Mutating a minibinder against ankyrin repeat protein RBE_0357

The target is the putative ankyrin repeat protein RBE_0357 of Rickettsia bellii.

Target sequence: MENNISNVRIHLHRKCDVNEQDIYGKTALHYAYTKRNIDIIKILLKCPGIKICIKDNDDYTPVDLICSTISSYIASSLENKIDEVDKLGETPHYENG

Starting binder: SEQERARAALVEIRRGRDAGDTSIAFIEFMHRTLEPLIAEARAAGDPAELRTNQDFAEILQLILNPKRAAQ

Folding the sequences together gives this model.
């Protein structure tokens, strides 16, 4: 819903608990990851006392979302890297793991 | 070799992704795996790819060391 940097700063300025959960059990960090807003994610992770393992009502933590997003990205990057080597004349006889 | 490491890394990343792994060991592994990807993105002159890799590496570092992540 409200995921831009200005909204995060307003919450922090008003001394709201950065770990405050809404009616869905979600913290600001949950929403920042859902919107994939890297700048907001960094800001929240740098906040003193930030908790990264708070479960929302669906039992997801911000860490679950972070690991899923980054592991998927790394997998794609490695797949592209391996395919690029194959195009440069490396043999295609490796087995996929 | 770097190619051999890339293939081994892919196997481990896929395992953790599919398992929903959130362990410190897996997070450290992802961080280490991003290091050569950062170097390659920098060498290729791809600023968007470089920024994305650097952002993810920073996020993982912040998760691993939350009280020391002042940057």
């Amino acid at each position: 819903m409200e995921n831009n940097i200005s909204n995060v700063r307003i919450h922090l300025h008003r001394k709201c608990d950065v770990n405050e959960q809404d009616i869905y059990g979600k913290t600001a960090l949950h929403y920042a990851y859902t919107k994939r807003n890297i700048d907001i994610i960094k800001i929240l992770l740098k906040c003193p006392g930030i908790k990264i393992c708070i479960k929302d009502n669906d039992d997801y933590t911000p860490v679950d979302l972070i690991c899923s997003t980054i592991s998927s990205y790394i997998a794609s990057s490695l797949e592209n890297k391996i395919d690029e080597v194959d195009k440069l004349g490396e043999t295609p006889h490796y087995e996929n793991g | 070799s770097e190619q051999e490491r890339a293939r081994a890394a892919l196997v481990e990343i896929r395992r953790g992704r599919d398992a929903g792994d959130t362990s410190i060991a897996f997070i450290e592994f992802m961080h280490r795996t991003l290091e050569p990807l950062i170097a390659e993105a920098r060498a290729a002159g791809d600023p968007a790819e470089l920024r994305t890799n650097q952002d993810f590496a920073e996020i993982l570092q912040l998760i691993l060391n939350p009280k020391r992540a002042a940057q």

All structures and binding outcomes here are a model's predictions, not measurements.

1. The starting binder, our first parent, receives V11A, R17F and N53D. On helix 1, V11 has no steady partner and R17 rests on target S71 and S72; on helix 3, N53 hydrogen-bonds to target Y73. Computed binding stays about level, and the parent is kept. F17 adds target S68 and D53 preserves the hydrogen bond, so the replacements may simply be doing the old jobs.

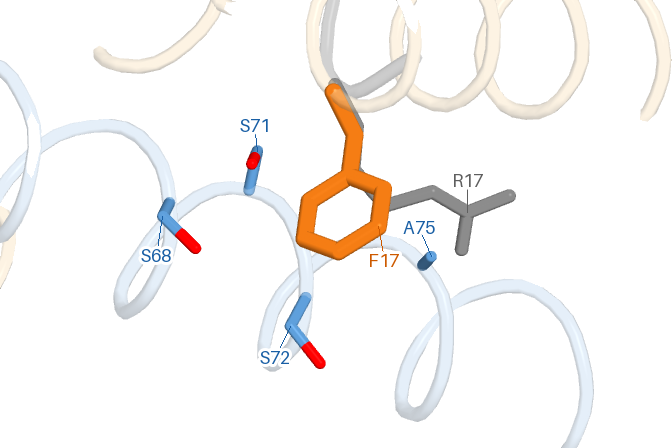
R17F near target S68, S71 and S72, with the old side chain gray, the new one orange and target residues blue. In every panel, a dashed line is a polar contact in that particular model; the description keeps to bonds found in a majority of the models.

2. Next come R7F, I59W and P66M. R7, on helix 1, contacts target I82 and forms a salt bridge with target D86. On helix 3, I59 meets target I38 and I41, and P66 grazes target L45. Predicted binding hardly changes. F7 loses the salt bridge, W59 reaches target Y33, R36, I41 and I70, and M66 covers target L45, I50 and I52. Added packing may offset lost contacts; the parent stays.

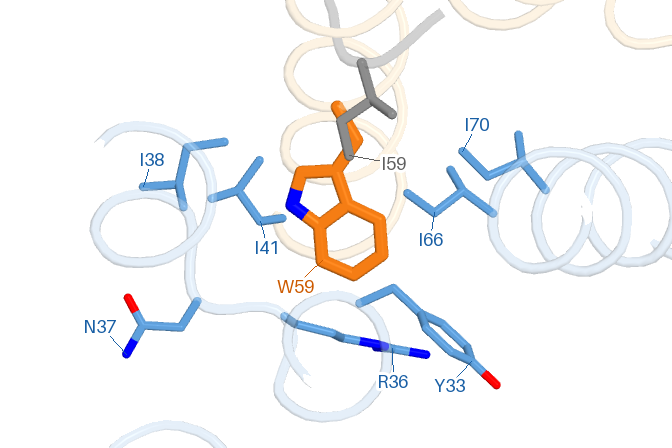
I59W among target Y33, R36, I38, I41 and I70.

3. This mutant combines E2P and T22Y. E2, early in helix 1, pairs with target K81, while loop residue T22 touches target V63, D64 and C67. Computed binding goes up, and the mutant becomes the parent. P2 has no steady contact, and Y22 lies across target D64, C67 and S68. The broader ring may help, or proline may suit the start of the helix; their effects are not separated.

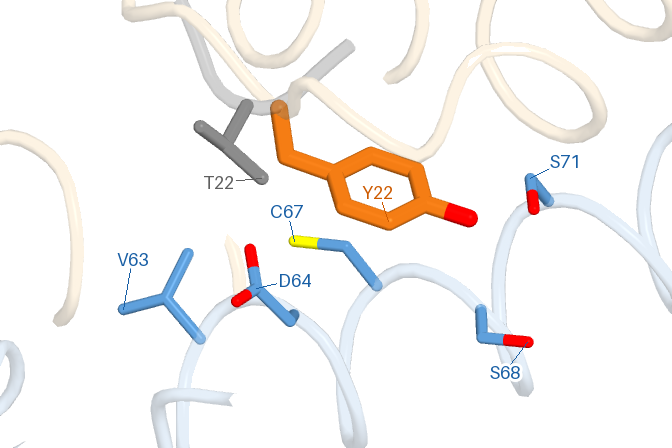
T22Y beside target V63, D64, C67 and S68.

4. R17V and T52F replace a helix 1 residue touching target S71 and a helix 3 residue touching target Y73. The prediction is much the same, so neither is retained. F52 extends to target K35 and I38, whereas V17 scarcely reaches target S71. More contact at one site may balance less at the other.

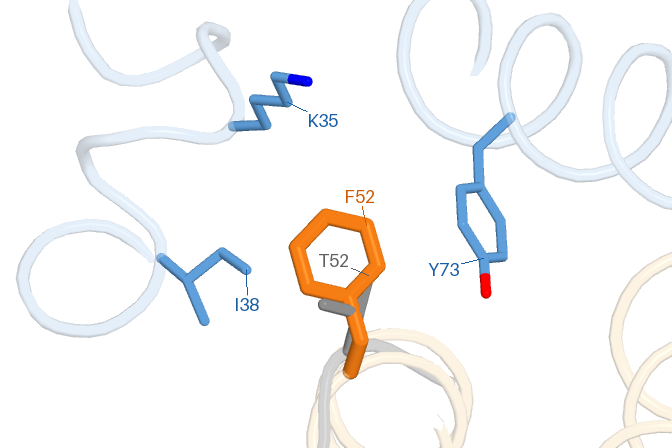
T52F with target K35, I38 and Y73.

5. T33F on helix 2 accompanies E49W and L60M on helix 3. The original residues touch target I74, Y73 (lightly) and I70, respectively. By the model, this mutant is less likely to bind. F33 adds target L78, W49 hydrogen-bonds to target Y73, and M60 keeps its partner. However, binder E58 loses its salt bridge to target K46, and binder R51 approaches the like-charged target K42. The added bulk may disturb neighbouring charge pairing.

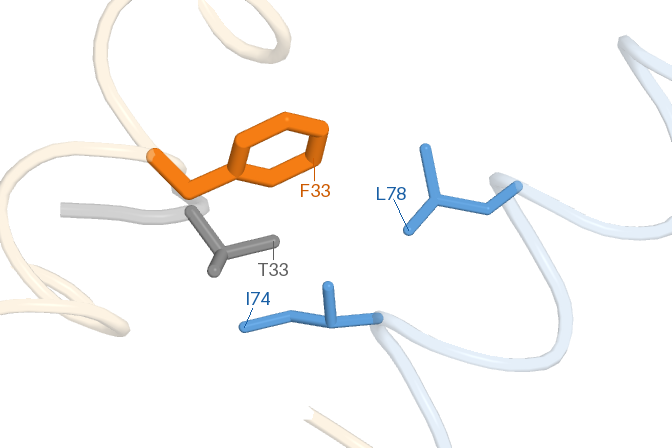
T33F against target I74 and L78.

6. Y22T removes the loop's ring from target D64, C67 and S68, and A39V alters a helix 2 residue outside the interface. There is no clear predicted gain or loss, and the parent stands. T22 trades target S68 for V63, while V39 remains uninvolved. This suggests that tyrosine alone does not account for the gain in mutant 3.

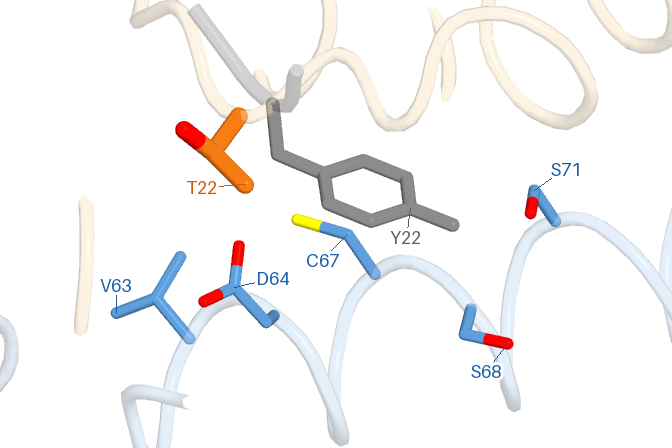
Y22T near target V63, D64, C67 and S68.

7. The same Y22T reversion is paired with R17K, at a residue touching target S71. Predicted binding is weaker. K17 contacts target S71 and S72, and T22 resumes its earlier contacts. Since Y22T is tolerated in mutant 6, lysine or the combination may be responsible, though the contacts show no clear cause.

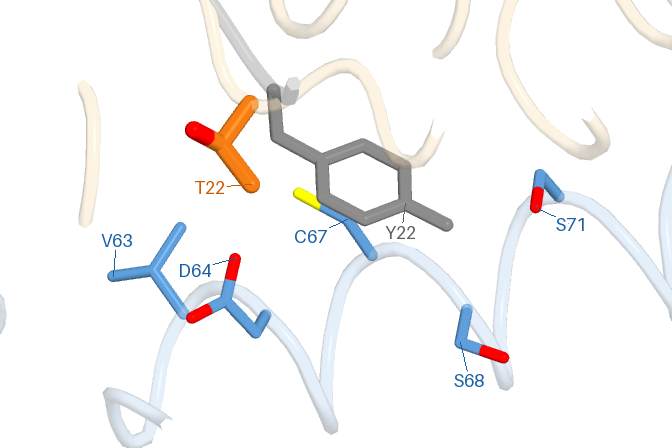
Y22T facing target V63, D64, C67, S68 and S71.

8. Y22T now joins A6Y and R17Y, whose helix 1 positions meet target I82 and S71, respectively. The result is probably a predicted loss. Y6 spreads over target L78, K81 and I82, and Y17 over target S68, S71 and S72. Binder R14 stops packing against target E79 and binder I59 leaves target I70, so the rings may gain contact at a cost elsewhere.

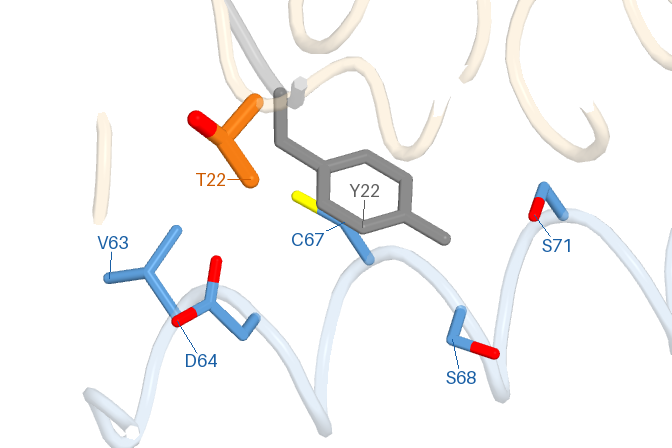
Target V63, D64, C67 and S68 around the Y22T mutation.

9. E4S changes a helix 1 residue with no steady partner, and I27L a helix 2 residue resting on target C67. Computed binding goes down slightly. S4 stays clear of the target and L27 keeps its contact, but binder Y22 loses target S68. Leucine's different branching may fit less well beside the loop, or serine may weaken helix 1.

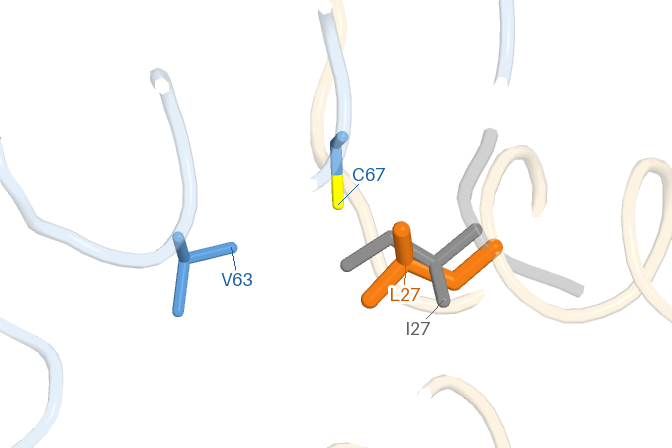
I27L beside target V63 and C67.

10. The mutations here are Y22R, N53I and D55L. Y22 covers target D64, C67 and S68; on helix 3, N53 hydrogen-bonds to target Y73, and D55 touches target I38 and pairs with target K42. Predicted binding is about equal to that of the parent, which is kept. The binder shifts, and R22 forms a salt bridge with target D64. I53 and L55 still touch the target but lose the polar bonds, for which the new salt bridge may compensate.

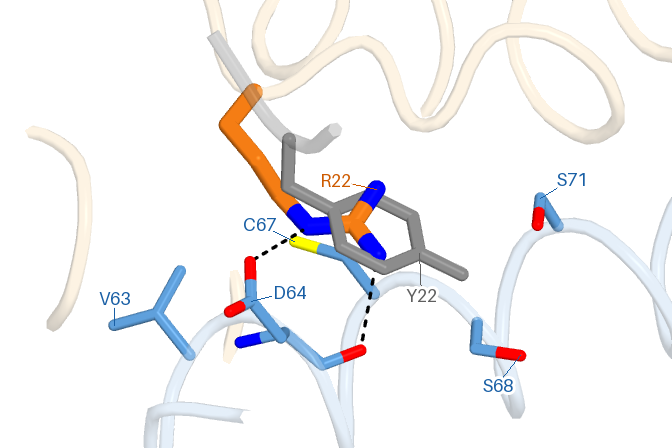
Y22R near target D64, C67 and S68.

11. S1F, A9F and Y22Q are made together. Terminal S1 has no steady contact, A9 on helix 1 brushes target L78, and Y22 lies on target D64, C67 and S68. A predicted loss follows. F1 reaches target L78 and K81, F9 gains little, and Q22 leaves its patch to hydrogen-bond with target T61. Lost loop packing may contribute, but the phenylalanines cannot be ruled out.

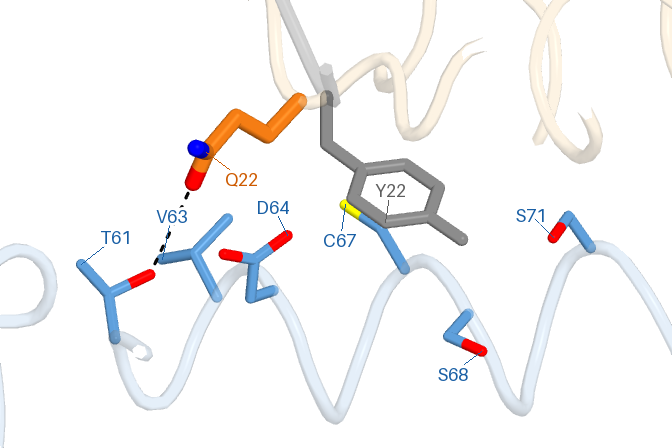
Y22Q with target T61, D64, C67 and S68.

12. L10R and L34W replace two leucines: L10 on helix 1 sits against target A75, L78 and E79, and L34 on helix 2 against target I74. The mutant is far less likely to bind, by the model. The binder moves on the target, with R10 against target I74 and L78 and close to the positive target K81; W34 meets target I70 and I74. A charge on this largely nonpolar surface, an oversized ring, or both probably spoil the fit.

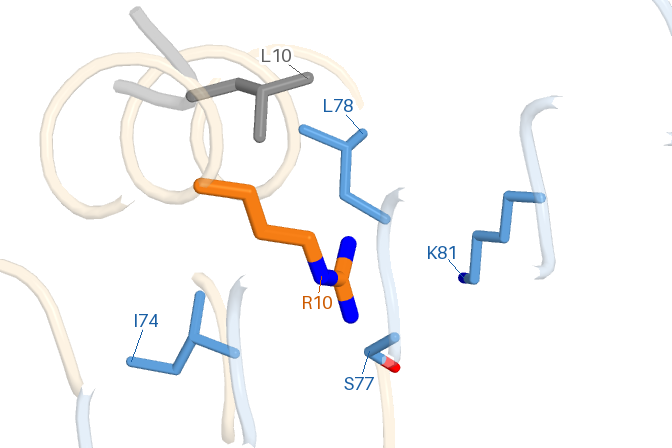
L10R near target I74, S77, L78 and K81, with the old binder laid onto the new pose.

13. The Y22T loop mutation returns with P2I and A69R. P2 has no steady partner, and A69, late in helix 3, only skims target K46. Computed binding is essentially unchanged, and the parent remains. I2 stays free, T22 meets target V63, D64 and C67, and R69 reaches target G49 and I50. Neither P2 nor Y22 seems indispensable, although R69 could be compensating.

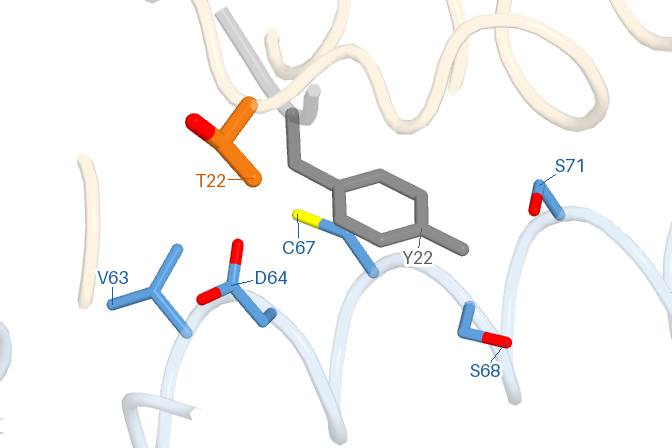
Y22T alongside target V63, D64, C67 and S68.

14. A6R lengthens a helix 1 side chain touching target I82, and T33V removes the hydroxyl from a helix 2 side chain touching target I74. Predicted binding is stronger, and both mutations pass into the new parent. R6 lies along target L78 and I82, V33 meets target L78, and binder Q3 gains hydrogen bonds to target I82 and D86. Valine and the hydrocarbon stem of arginine both plausibly suit this nonpolar stretch, but neither is tested alone.

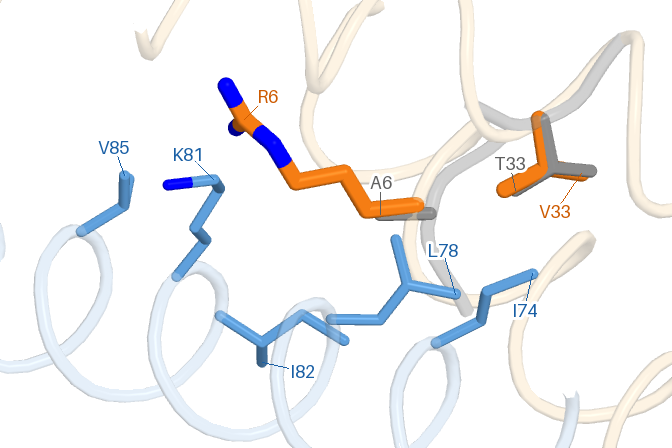
A6R and T33V with target I74, L78, K81 and I82.

15. This mutant carries Q3N, R17E and K67L. On helix 1, Q3 hydrogen-bonds to target D86 and the backbone of target I82, and R17 touches target S71 and S72; K67, on helix 3, lacks a steady partner. The outcome is a predicted gain, making this the parent. N3 keeps both hydrogen bonds, E17 bonds to target S71 and the backbone of target S72, and L67 joins binder P66 against target I52. The new hydrogen bonds, the nonpolar packing or the shorter, less flexible amide could each contribute.

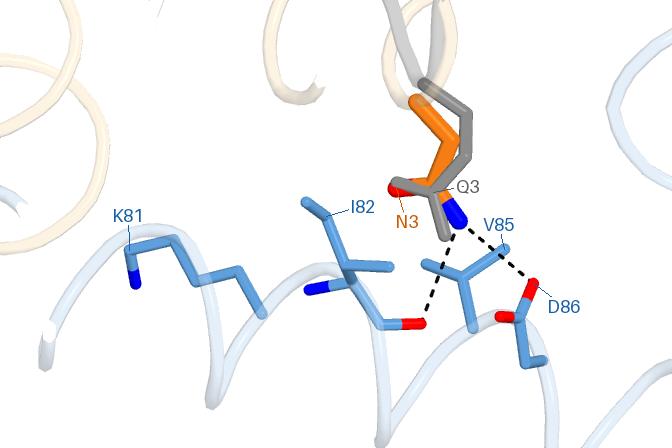
Q3N beside target I82, V85 and D86.

16. E17L, L34K and E40W come next. E17 bonds to the two target serines; on helix 2, L34 contacts target I74 and E40 forms a salt bridge with target K81. The model finds the mutant about as likely to bind, and it is not adopted. L17 meets target S68 and S72, while K34 and W40 keep their neighbours. Polar bonds and the contacts of binder Y22 disappear, perhaps balanced by extra packing along helix 1.

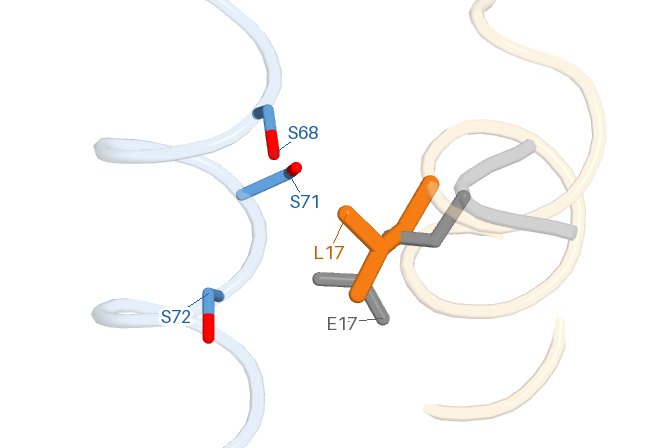
E17L near target S68, S71 and S72.

17. V33M and E40Y on helix 2 accompany F56I on helix 3. V33 touches target I74 and L78, E40 pairs with target K81, and F56 sits among target I38, I70 and Y73. Computed binding holds roughly steady. M33 retains target L78, Y40 trades the salt bridge for a hydrogen bond to target E84, and I56 keeps all three partners, suggesting that this site does not require a ring.

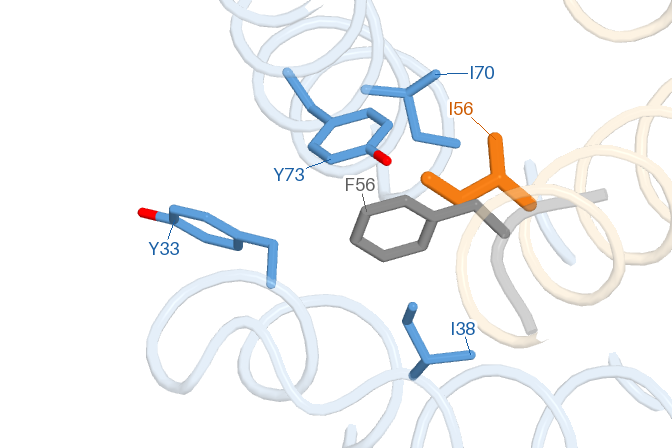
F56I among target Y33, I38, I70 and Y73.

The best design is mutant 15, which carries E2P, Q3N, A6R, R17E, T22Y, T33V and K67L. Its interface is confidently modelled, and its predicted binding is far stronger than that of the starting binder.

Final sequence: SPNERRRAALVEIRRGEDAGDYSIAFIEFMHRVLEPLIAEARAAGDPAELRTNQDFAEILQLILNPLRAAQ

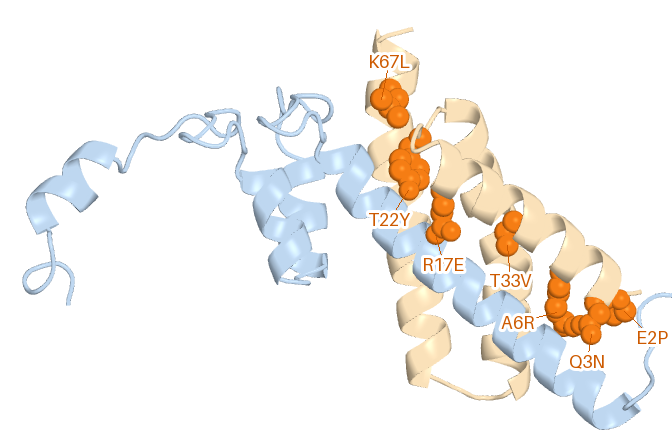
The final complex, with the target pale blue, the binder pale orange and side chains that differ from the start as orange spheres.

The predictions favor a binder with a nonpolar face. Binder L10, I13, M30, V33 and L34 follow the target helix around I74, A75 and L78, while binder F56, I59, L60, L62 and I63 cover target I38, I41, L45 and I70. Many of these positions are never varied, so their roles rest on modelled contacts alone. Around them, salt bridges join binder R7, R14, E40, D55 and E58 to target D86, E79, K81, K42 and K46, respectively, though several can be traded for other contacts.

Predicted gains come with groups of mutations, mostly around this face. They favor a long side chain at binder position 6 with valine at 33, and hydrogen-bonding side chains at 3 and 17 with leucine at 67. Proline at 2 with tyrosine at 22 is also favored, though both appear replaceable.

Above all, the predictions disfavor arginine at binder position 10 combined with tryptophan at 34. They also give no reason to add bulk for its own sake: new aromatic rings on the helices often touch more of the target, yet no mutant carrying one improves computed binding.